Engineer: What is the target?

Analyst: FimI, a type 1 pilus subunit from Pseudomonas. The binder is a nanobody.

Engineer: Here are the sequences, numbered sequentially along each chain rather than by an antibody scheme.

Target: MKKSLVLSLGLLTGLASNAAFASGSIFFEGRITPETCPIEIVNPGDGNVSDRVAMGEIPMGRFPAANVEVRGASFNIRVPDKTVCSISEDNAFVKFDGAADASGDYFSIGNSAGTAENISIVIRDKSKASIKPGGTSVDYPLNATGPTDLRFDAYYRSTASTVTHGLASAQVRYTVDYQ

Starting nanobody: QVQLVESGGGSVQAGGSLRLSCAASGNISNFFMMGWFRQAPGKEREGVAALRVSNDQPYYADSVKGRFTVSLDNAKNTVYLQMNSLKPEDTALYYCAAADPNRQARKFKLDEYDYWGQGTQVTVSA

Modelled complex:
């Protein structure tokens, strides 16, 4: 029986002493198999590969009420060519895991000193549906040849009528699976 | 343990409709996948429709696309198969199945489903 090891990376948190941007990181978790199919996080604008999705600086005034969403970034999860990766399935989907906010519906940015208050992170798939912590995306059809980019959008969402400024980051684990 | 009980089978003329139900004894929001399979006499069991529970993502066999609809009612802890435009070749024993979240079951791989119902007969007359 061929076994795959899921490599878990430890949580890395750092206080940026002079951070001007709200930023965060995604820890990638996968396994080593006899046939390698490396998954990449790709910026759709410039094609750069990075495990960090930069949300930018968002003024608190963009949140005049609860439940307001402001897009911070788009990112692609790139599945390599299915024929090279020996993927027999026609679709991919993504599970996102991370700390939930108080509602359970969105990703928490934490509550340590210097963290913005009343802000959550929302990940939406191509259908525009939000993906809860522990939830899955809709299916994305895989290209018959060449890589397939699974487009996602990350938003900040206000959870109360008043937000406070501060750092706003989250660590989110993704898992790609096939149907 | 988890029990799945199908109902709603019966006899119908070609072109007719039936709705199958699958009631679960456990909370269906805790499953990864729920599926409908069928077995006609002398044939192997085959997948018909499936639903990934986390976001209601449906899957259909090509032979039933556009005619069958799978859905879920969390309040009733029940999954449904609405079968429209029925054909004689749809005649089979229909089974409900469910897969636990620690197994990311592929939609129509029978050996990846953990729980099975006893089946309900659907008969479609020409």
């Amino acid at each position: 029986m061929k076994k795959s090891l899921v490599l878990s990376l430890g949580l890395l948190t750092g206080l940026a002493s002079n951070a001007a941007f709200a930023s965060g990181s995604i820890f990638f978790e996968g396994r080593i198999t006899p046939e390698t199919c490396p998954i990449e996080i790709v910026n759709p604008g410039d094609g750069n590969v990075s495990d960090r999705v930069a949300m930018g600086e968002i003024p608190m005034g963009r949140f005049p009420a609860a439940n307001v969403e402001v897009r911070g970034a788009s990112f692609n999860i790139r599945v390599p060519d299915k024929t090279v990766c020996s993927i027999s399935e026609d679709n991919a989907f993504v599970k996102f895991d991370g700390a939930a906010d108080a509602s359970g519906d969105y990703f928490s940015i934490g509550n340590s000193a210097g963290t913005a208050e009343n802000i959550s992170i929302v990940i939406r798939d191509k259908s525009k549906a939000s993906i809860k912590p522990g939830g899955t995306s809709v299916d994305y059809p895989l290209n018959a040849t060449g890589p397939t980019d699974l487009r996602f959008d990350a938003y900040y969402r206000s959870t109360a009528s008043t937000v406070t400024h501060g750092l706003a980051s989250a660590q989110v684990r993704y898992t790609v699976d096939y149907q | 343990q988890v029990q799945l009980v199908e109902s709603g089978g019966g006899s119908v003329q070609a072109g007719g409709s039936l709705r199958l139900s699958c009631a679960a004894s456990g909370n269906i929001s805790n499953f990864f996948m729920m599926g409908w399979f069928r077995q006609a006499p002398g044939k192997e069991r085959e997948g018909v429709a499936a639903l990934r529970v986390s976001n209601d993502q449906p899957y259909y066999a090509d032979s039933v696309k556009g005619r069958f609809t799978v859905s879920l009612d969390n309040a009733k802890n029940t999954v449904y198969l609405q079968m429209n435009s029925l054909k004689p070749e749809d005649t089979a024993l229909y089974y409900c199945a469910a897969a636990d979240p620690n197994r990311q079951a592929r939609k129509f791989k029978l050996d990846e489903y953990d729980y099975w119902g006893q089946g309900t007969q659907v008969t479609v007359s020409a």

Where is the site?

Analyst: It spans FimI's strand residues Phe93, Thr175 and Asp177 to Gln179, plus loop residues Glu89 and Gly135 to Asp139. Every structure and effect on binding here is computed, not measured.

Engineer: The first design has R52Y and S54L in CDR2. The nanobody's Arg52 packs on FimI's Phe93, hydrogen-bonds to Thr136 and the Ser137 backbone, and salt-bridges Asp139; Ser54 hydrogen-bonds to Thr136. These substitutions would impair predicted recognition. True?

Analyst: True, severely, and no reliable pose emerges. Tyrosine lacks arginine's charge and leucine's side chain cannot hydrogen-bond, so either could be responsible.

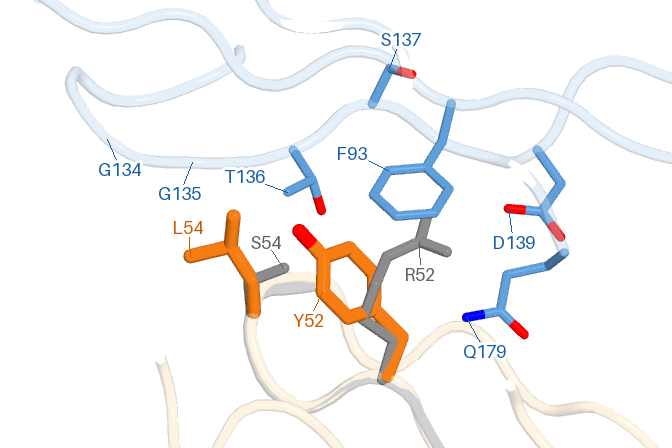
R52Y and S54L overlaid on the parent's pose near Phe93, Thr136 and Asp139, with old side chains gray, new ones orange and target residues blue. Here and below, any dashes link polar atoms that lie close in one sampled model; the discussion ignores those that don't recur across predictions.

Engineer: Our Tyr59, in CDR2, hydrogen-bonds to the target's Asp139 and lies against it and Gln179. If Y59F were the only difference from the parent sequence, our best so far, would predicted binding remain the same?

Analyst: No, it would fall sharply, leaving the pose uncertain. Phenylalanine lacks only the hydroxyl, which suggests that the bond to Asp139 matters greatly.

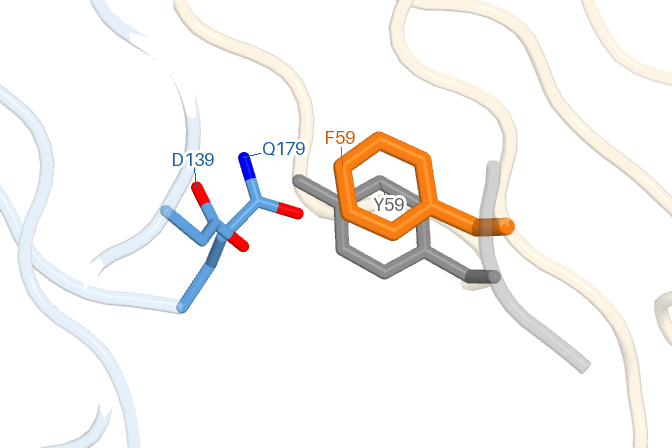
Y59F with the target's Asp139 and Gln179.

Engineer: How does Y59R, replacing that same partner of Asp139, fare in the predictions?

Analyst: Far worse, with no dependable placement. Arginine could in principle pair with aspartate, but a flexible chain may be a poor substitute for a hydroxyl held on a rigid ring.

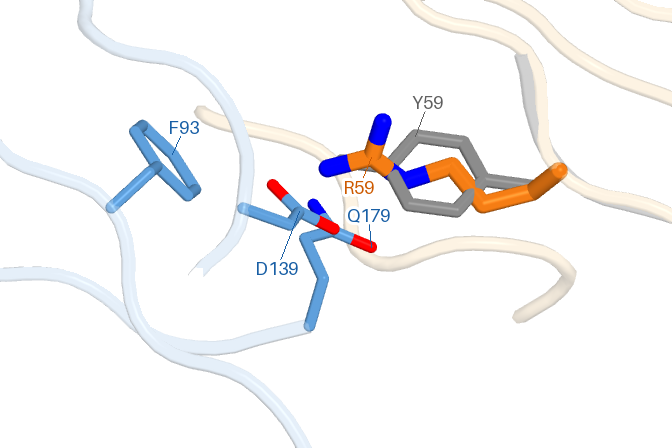
Y59R overlaid on the parent's pose near Phe93, Asp139 and Gln179.

Engineer: Our Asn55, also in CDR2, hydrogen-bonds to the backbone of FimI's Ser137. I wonder whether N55D makes a weaker predicted binder.

Analyst: Yes, much weaker, and the pose is unresolved. Aspartate has a similar shape but lacks the amide donor, and its charge may be unwelcome near the target's Asp139.

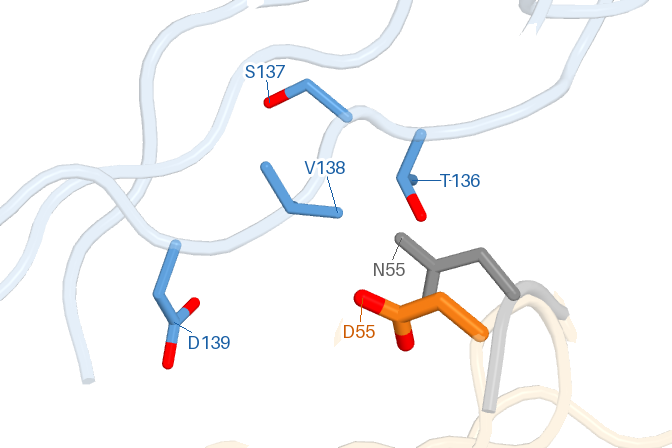
N55D beside target residues Thr136 to Asp139.

Engineer: Next are Y59N and K107I. Tyr59 bonds to Asp139, while our Lys107, in CDR3, hydrogen-bonds through its backbone to FimI's Gln179. Would this design lose grip in the model?

Analyst: Yes, its modelled grip would loosen greatly, with no trustworthy pose. Asparagine is probably too short to replace tyrosine. Isoleucine retains the backbone groups, and its own effect cannot be separated.

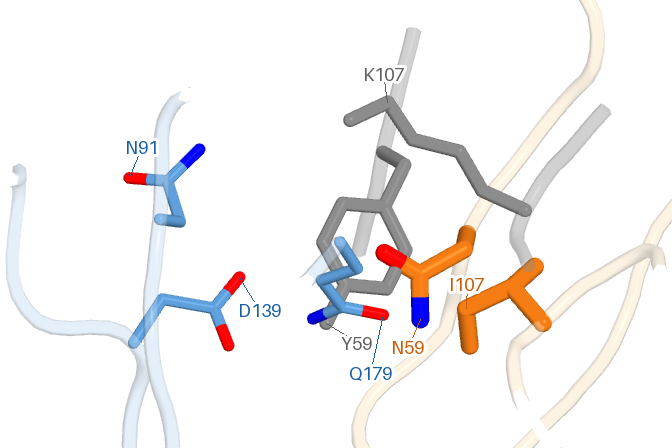
Y59N and K107I with the target's Asn91, Asp139 and Gln179.

Engineer: Y59H with K107Y, at those same contacts with Asp139 and Gln179, would impair predicted recognition. True?

Analyst: True, and badly; the complex has no settled arrangement. Histidine offers a polar ring but less reach than tyrosine. That might suffice as an explanation, though K107Y could contribute.

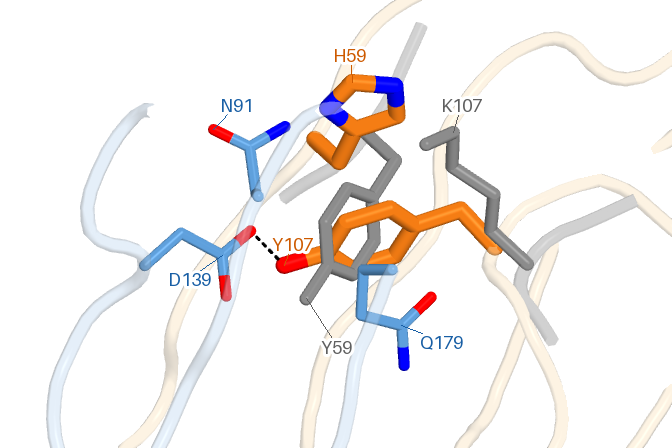
Y59H and K107Y with the target's Asn91, Asp139 and Gln179.

Engineer: Our Gln57, in CDR2, rests on FimI's Asp139 and hydrogen-bonds to its backbone. With Q57K alone, would predicted binding hold steady?

Analyst: No, it would drop steeply, without a credible pose. A positive charge near aspartate sounds attractive, but the bond is to the backbone and may need glutamine's amide, which can both donate and accept.

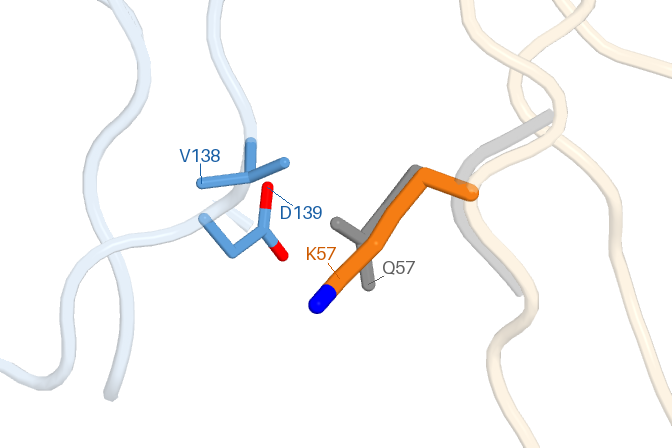
Q57K overlaid on the parent's pose near Val138 and Asp139.

Engineer: N55Y replaces the asparagine bonded to the Ser137 backbone. Briefly, how does it compare in the model?

Analyst: It fares far worse, and its placement is unclear. A bulky ring probably cannot reproduce a small amide's close approach to the loop.

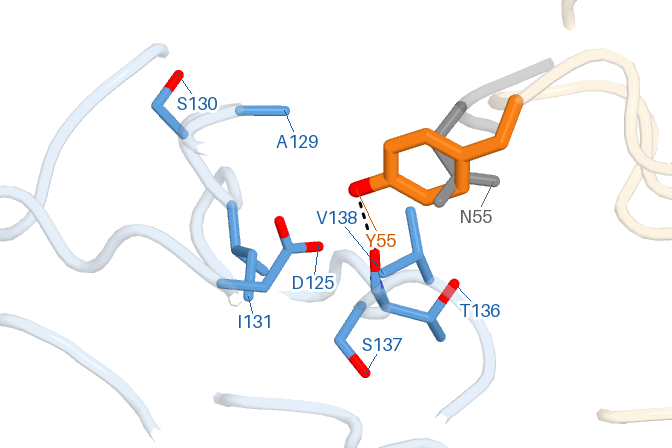
N55Y with target residues including Thr136, Ser137 and Val138.

Engineer: Our Phe32, in CDR1, packs against FimI's Phe93. Is F32L predicted to make a weaker binder?

Analyst: Yes, much weaker, with no convincing pose. Leucine is still hydrophobic, so the contact seems to need phenylalanine's size or flat aromatic face.

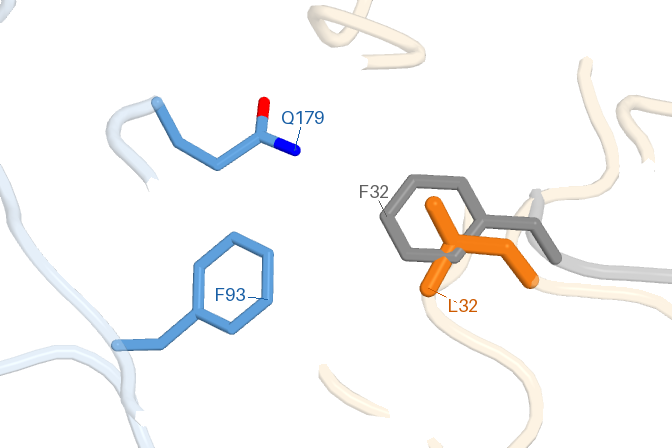
F32L with the target's Phe93 and Gln179.

Engineer: F32V and N55T alter the contacts with Phe93 and the Ser137 backbone together. Would the modelled grip loosen?

Analyst: Yes, drastically, and the pose cannot be trusted. Valine is smaller even than leucine, and threonine lacks the amide; either loss could account for it.

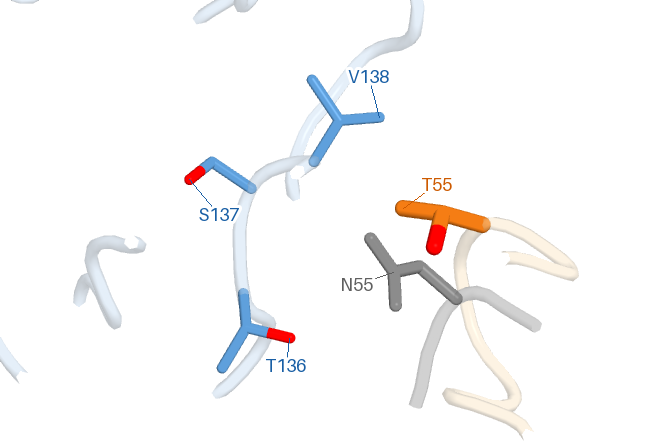
N55T beside the target's Thr136, Ser137 and Val138.

Engineer: Our Arg106, in CDR3, salt-bridges FimI's Glu89. R106D would impair predicted recognition. True?

Analyst: True, heavily, with no firm pose. Reversing the charge likely turns attraction to Glu89 into repulsion.

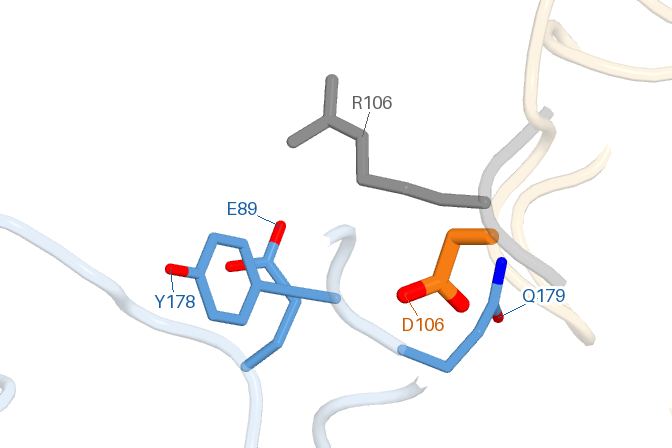
R106D with the target's Glu89, Tyr178 and Gln179.

Engineer: Ser54 hydrogen-bonds to the target's Thr136. If S54D were the only difference, would predicted binding remain the same?

Analyst: No, it would increase. Asp54 keeps a hydrogen bond to Thr136, adds one to its backbone and packs against it. The carboxylate's two oxygens plausibly engage more of the loop than one hydroxyl can. This design becomes the parent sequence.

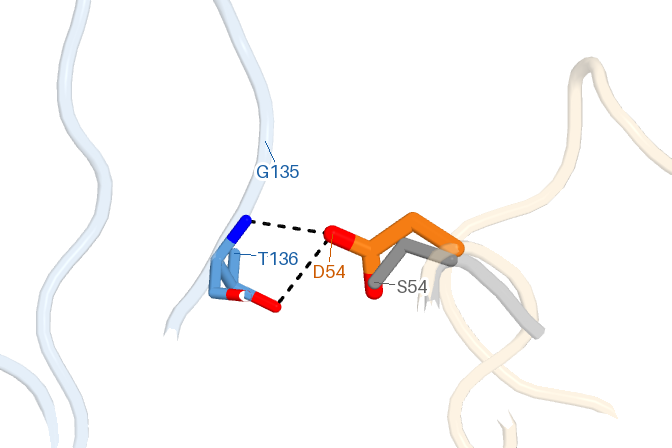
S54D with the target's Gly135 and Thr136.

Engineer: With Asp54 in place, Tyr59 still contacts Asp139 and Gln179. How does Y59R fare in the predictions now?

Analyst: Far worse than the parent sequence, again without a reliable pose. The gain at position 54 apparently cannot cover the loss of tyrosine.

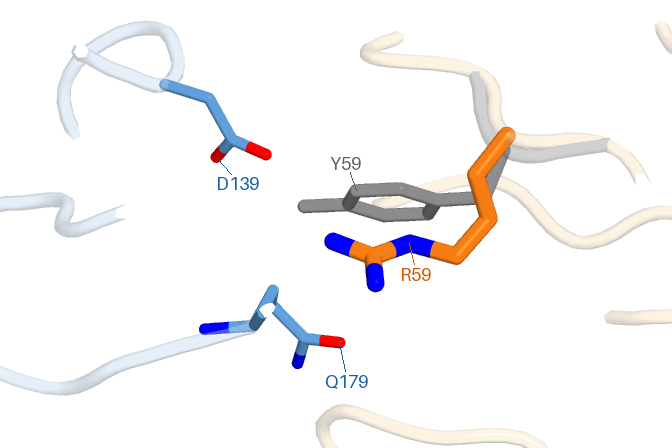
Y59R overlaid on the parent's pose near Asp139 and Gln179.

Engineer: Consider R52P with Q57L. Arg52 touches Phe93, Thr136, Ser137 and Asp139, and Gln57 bonds to the Asp139 backbone. Is this a weaker predicted binder?

Analyst: Yes, by a wide margin, and its position is undetermined. Neither new side chain can hydrogen-bond, and proline may also distort CDR2. Their shares are unknown.

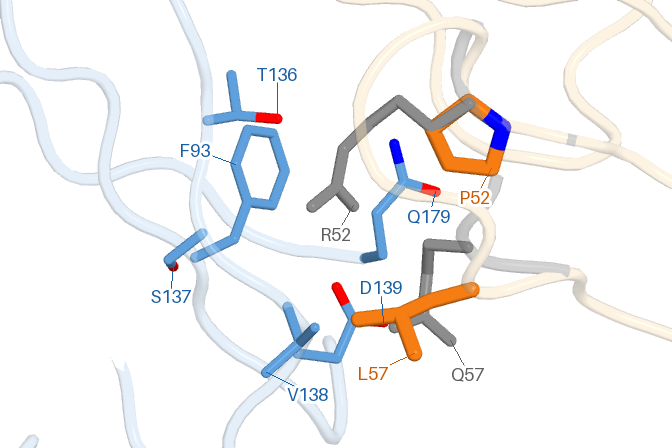
R52P and Q57L overlaid on the parent's pose near Phe93, Thr136, Ser137 and Asp139.

Engineer: Now D54S with N102G. Asp54 bonds to and packs on Thr136; our Asn102, in CDR3, has no persistent target contact. Would the design lose modelled grip?

Analyst: Yes, it would loosen. Ser54 keeps its hydrogen bond to Thr136 but loses the backbone bond and packing, while Gly102 makes no lasting contact either. Undoing S54D is the likely cause, though glycine could affect the loop. Asp54 stays.

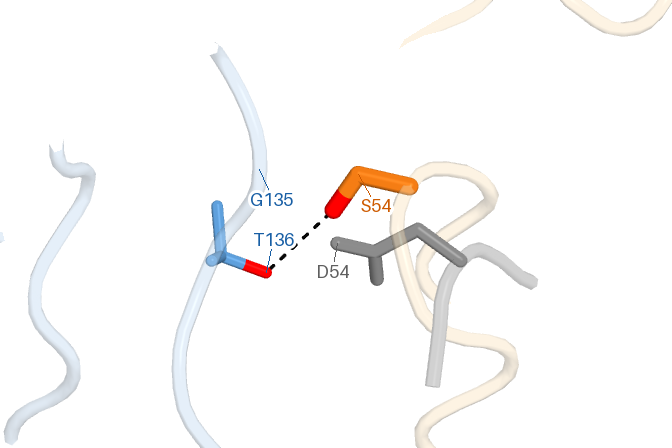
D54S with the target's Gly135 and Thr136.

Engineer: Gln57 sits on Asp139, whereas our Asp114, in CDR3, has no regular target partner. Q57K with D114Q would impair predicted recognition. True?

Analyst: True, greatly, with no dependable pose. Q57K did likewise alone in the starting sequence, so this reveals little about D114Q.

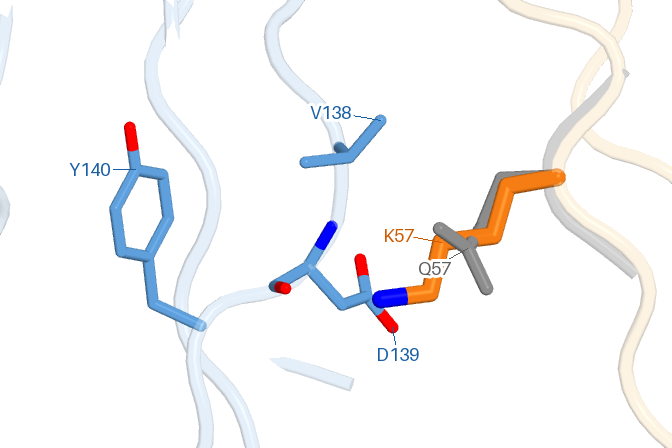
Q57K overlaid on the parent's pose near Val138, Asp139 and Tyr140.

Engineer: In CDR3, our Gln104 packs on FimI's Asp177, and Arg106 pairs with Glu89. If Q104R and R106K were the only differences, would predicted binding remain the same?

Analyst: No, it would increase. Arg104 keeps the packing and adds a salt bridge to Asp177. Lys106 bridges both Glu89 and Asp177 and hydrogen-bonds to the Tyr178 backbone. Two positive side chains seem to suit this acidic patch, though neither substitution can be credited alone. Both join the parent sequence.

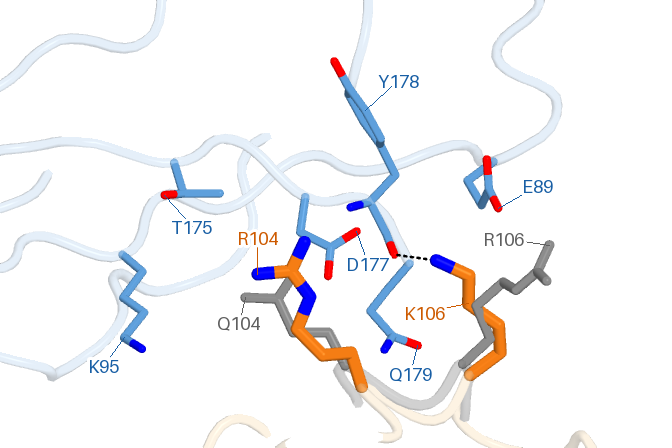
Q104R and R106K with target residues including Glu89, Asp177 and Tyr178.

Engineer: R52H and K106Q replace the arginine spanning Phe93, Thr136, Ser137 and Asp139, and the lysine engaging Glu89, Asp177 and Tyr178. How does that fare in the model?

Analyst: Far worse, with no clear pose. Glutamine is neutral and histidine mostly so, which probably costs salt bridges in both places; their separate effects are unknown.

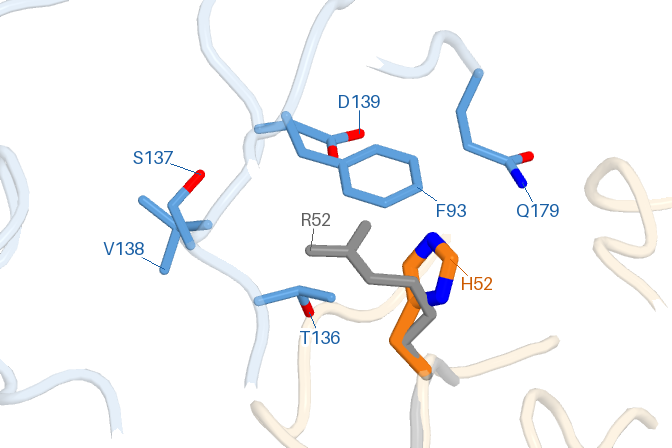
R52H overlaid on the parent's pose near Phe93, Thr136, Ser137 and Asp139.

Engineer: Which design is best overall?

Analyst: The one carrying S54D, Q104R and R106K. It is predicted to bind far better than the start, with moderate confidence in the modelled interface.

Final nanobody: QVQLVESGGGSVQAGGSLRLSCAASGNISNFFMMGWFRQAPGKEREGVAALRVDNDQPYYADSVKGRFTVSLDNAKNTVYLQMNSLKPEDTALYYCAAADPNRRAKKFKLDEYDYWGQGTQVTVSA

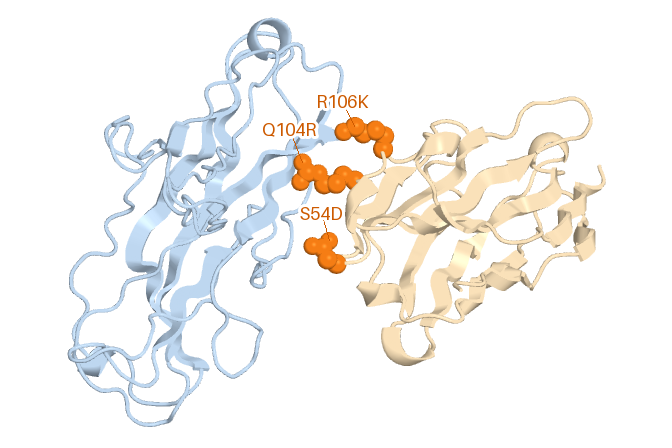
The final complex, with the target pale blue, the binder pale orange and side chains that differ from the start as orange spheres.

Engineer: So what does this target want from a binder?

Analyst: The predictions favor aromatic Phe32 against FimI's Phe93, and closely fitted polar groups along the loop from Thr136 to Asp139: the binder's Asp54 carboxylate, the Asn55 and Gln57 amides, and the Tyr59 hydroxyl. Arg52 links both regions and looks worth keeping, although it is never substituted alone. In CDR3, they favor positive Arg104 and Lys106 facing the target's Glu89 and Asp177, with the backbone of Ala105 and Lys107 bonded to Gln179.

They disfavor smaller aliphatic residues at 32, replacing the amides at 55 or 57, losing tyrosine at 59, and negative charge at 106. Charge alone seems a poor guide: arginine at 59 and lysine at 57 both sharply lower predicted binding, despite the nearby Asp139.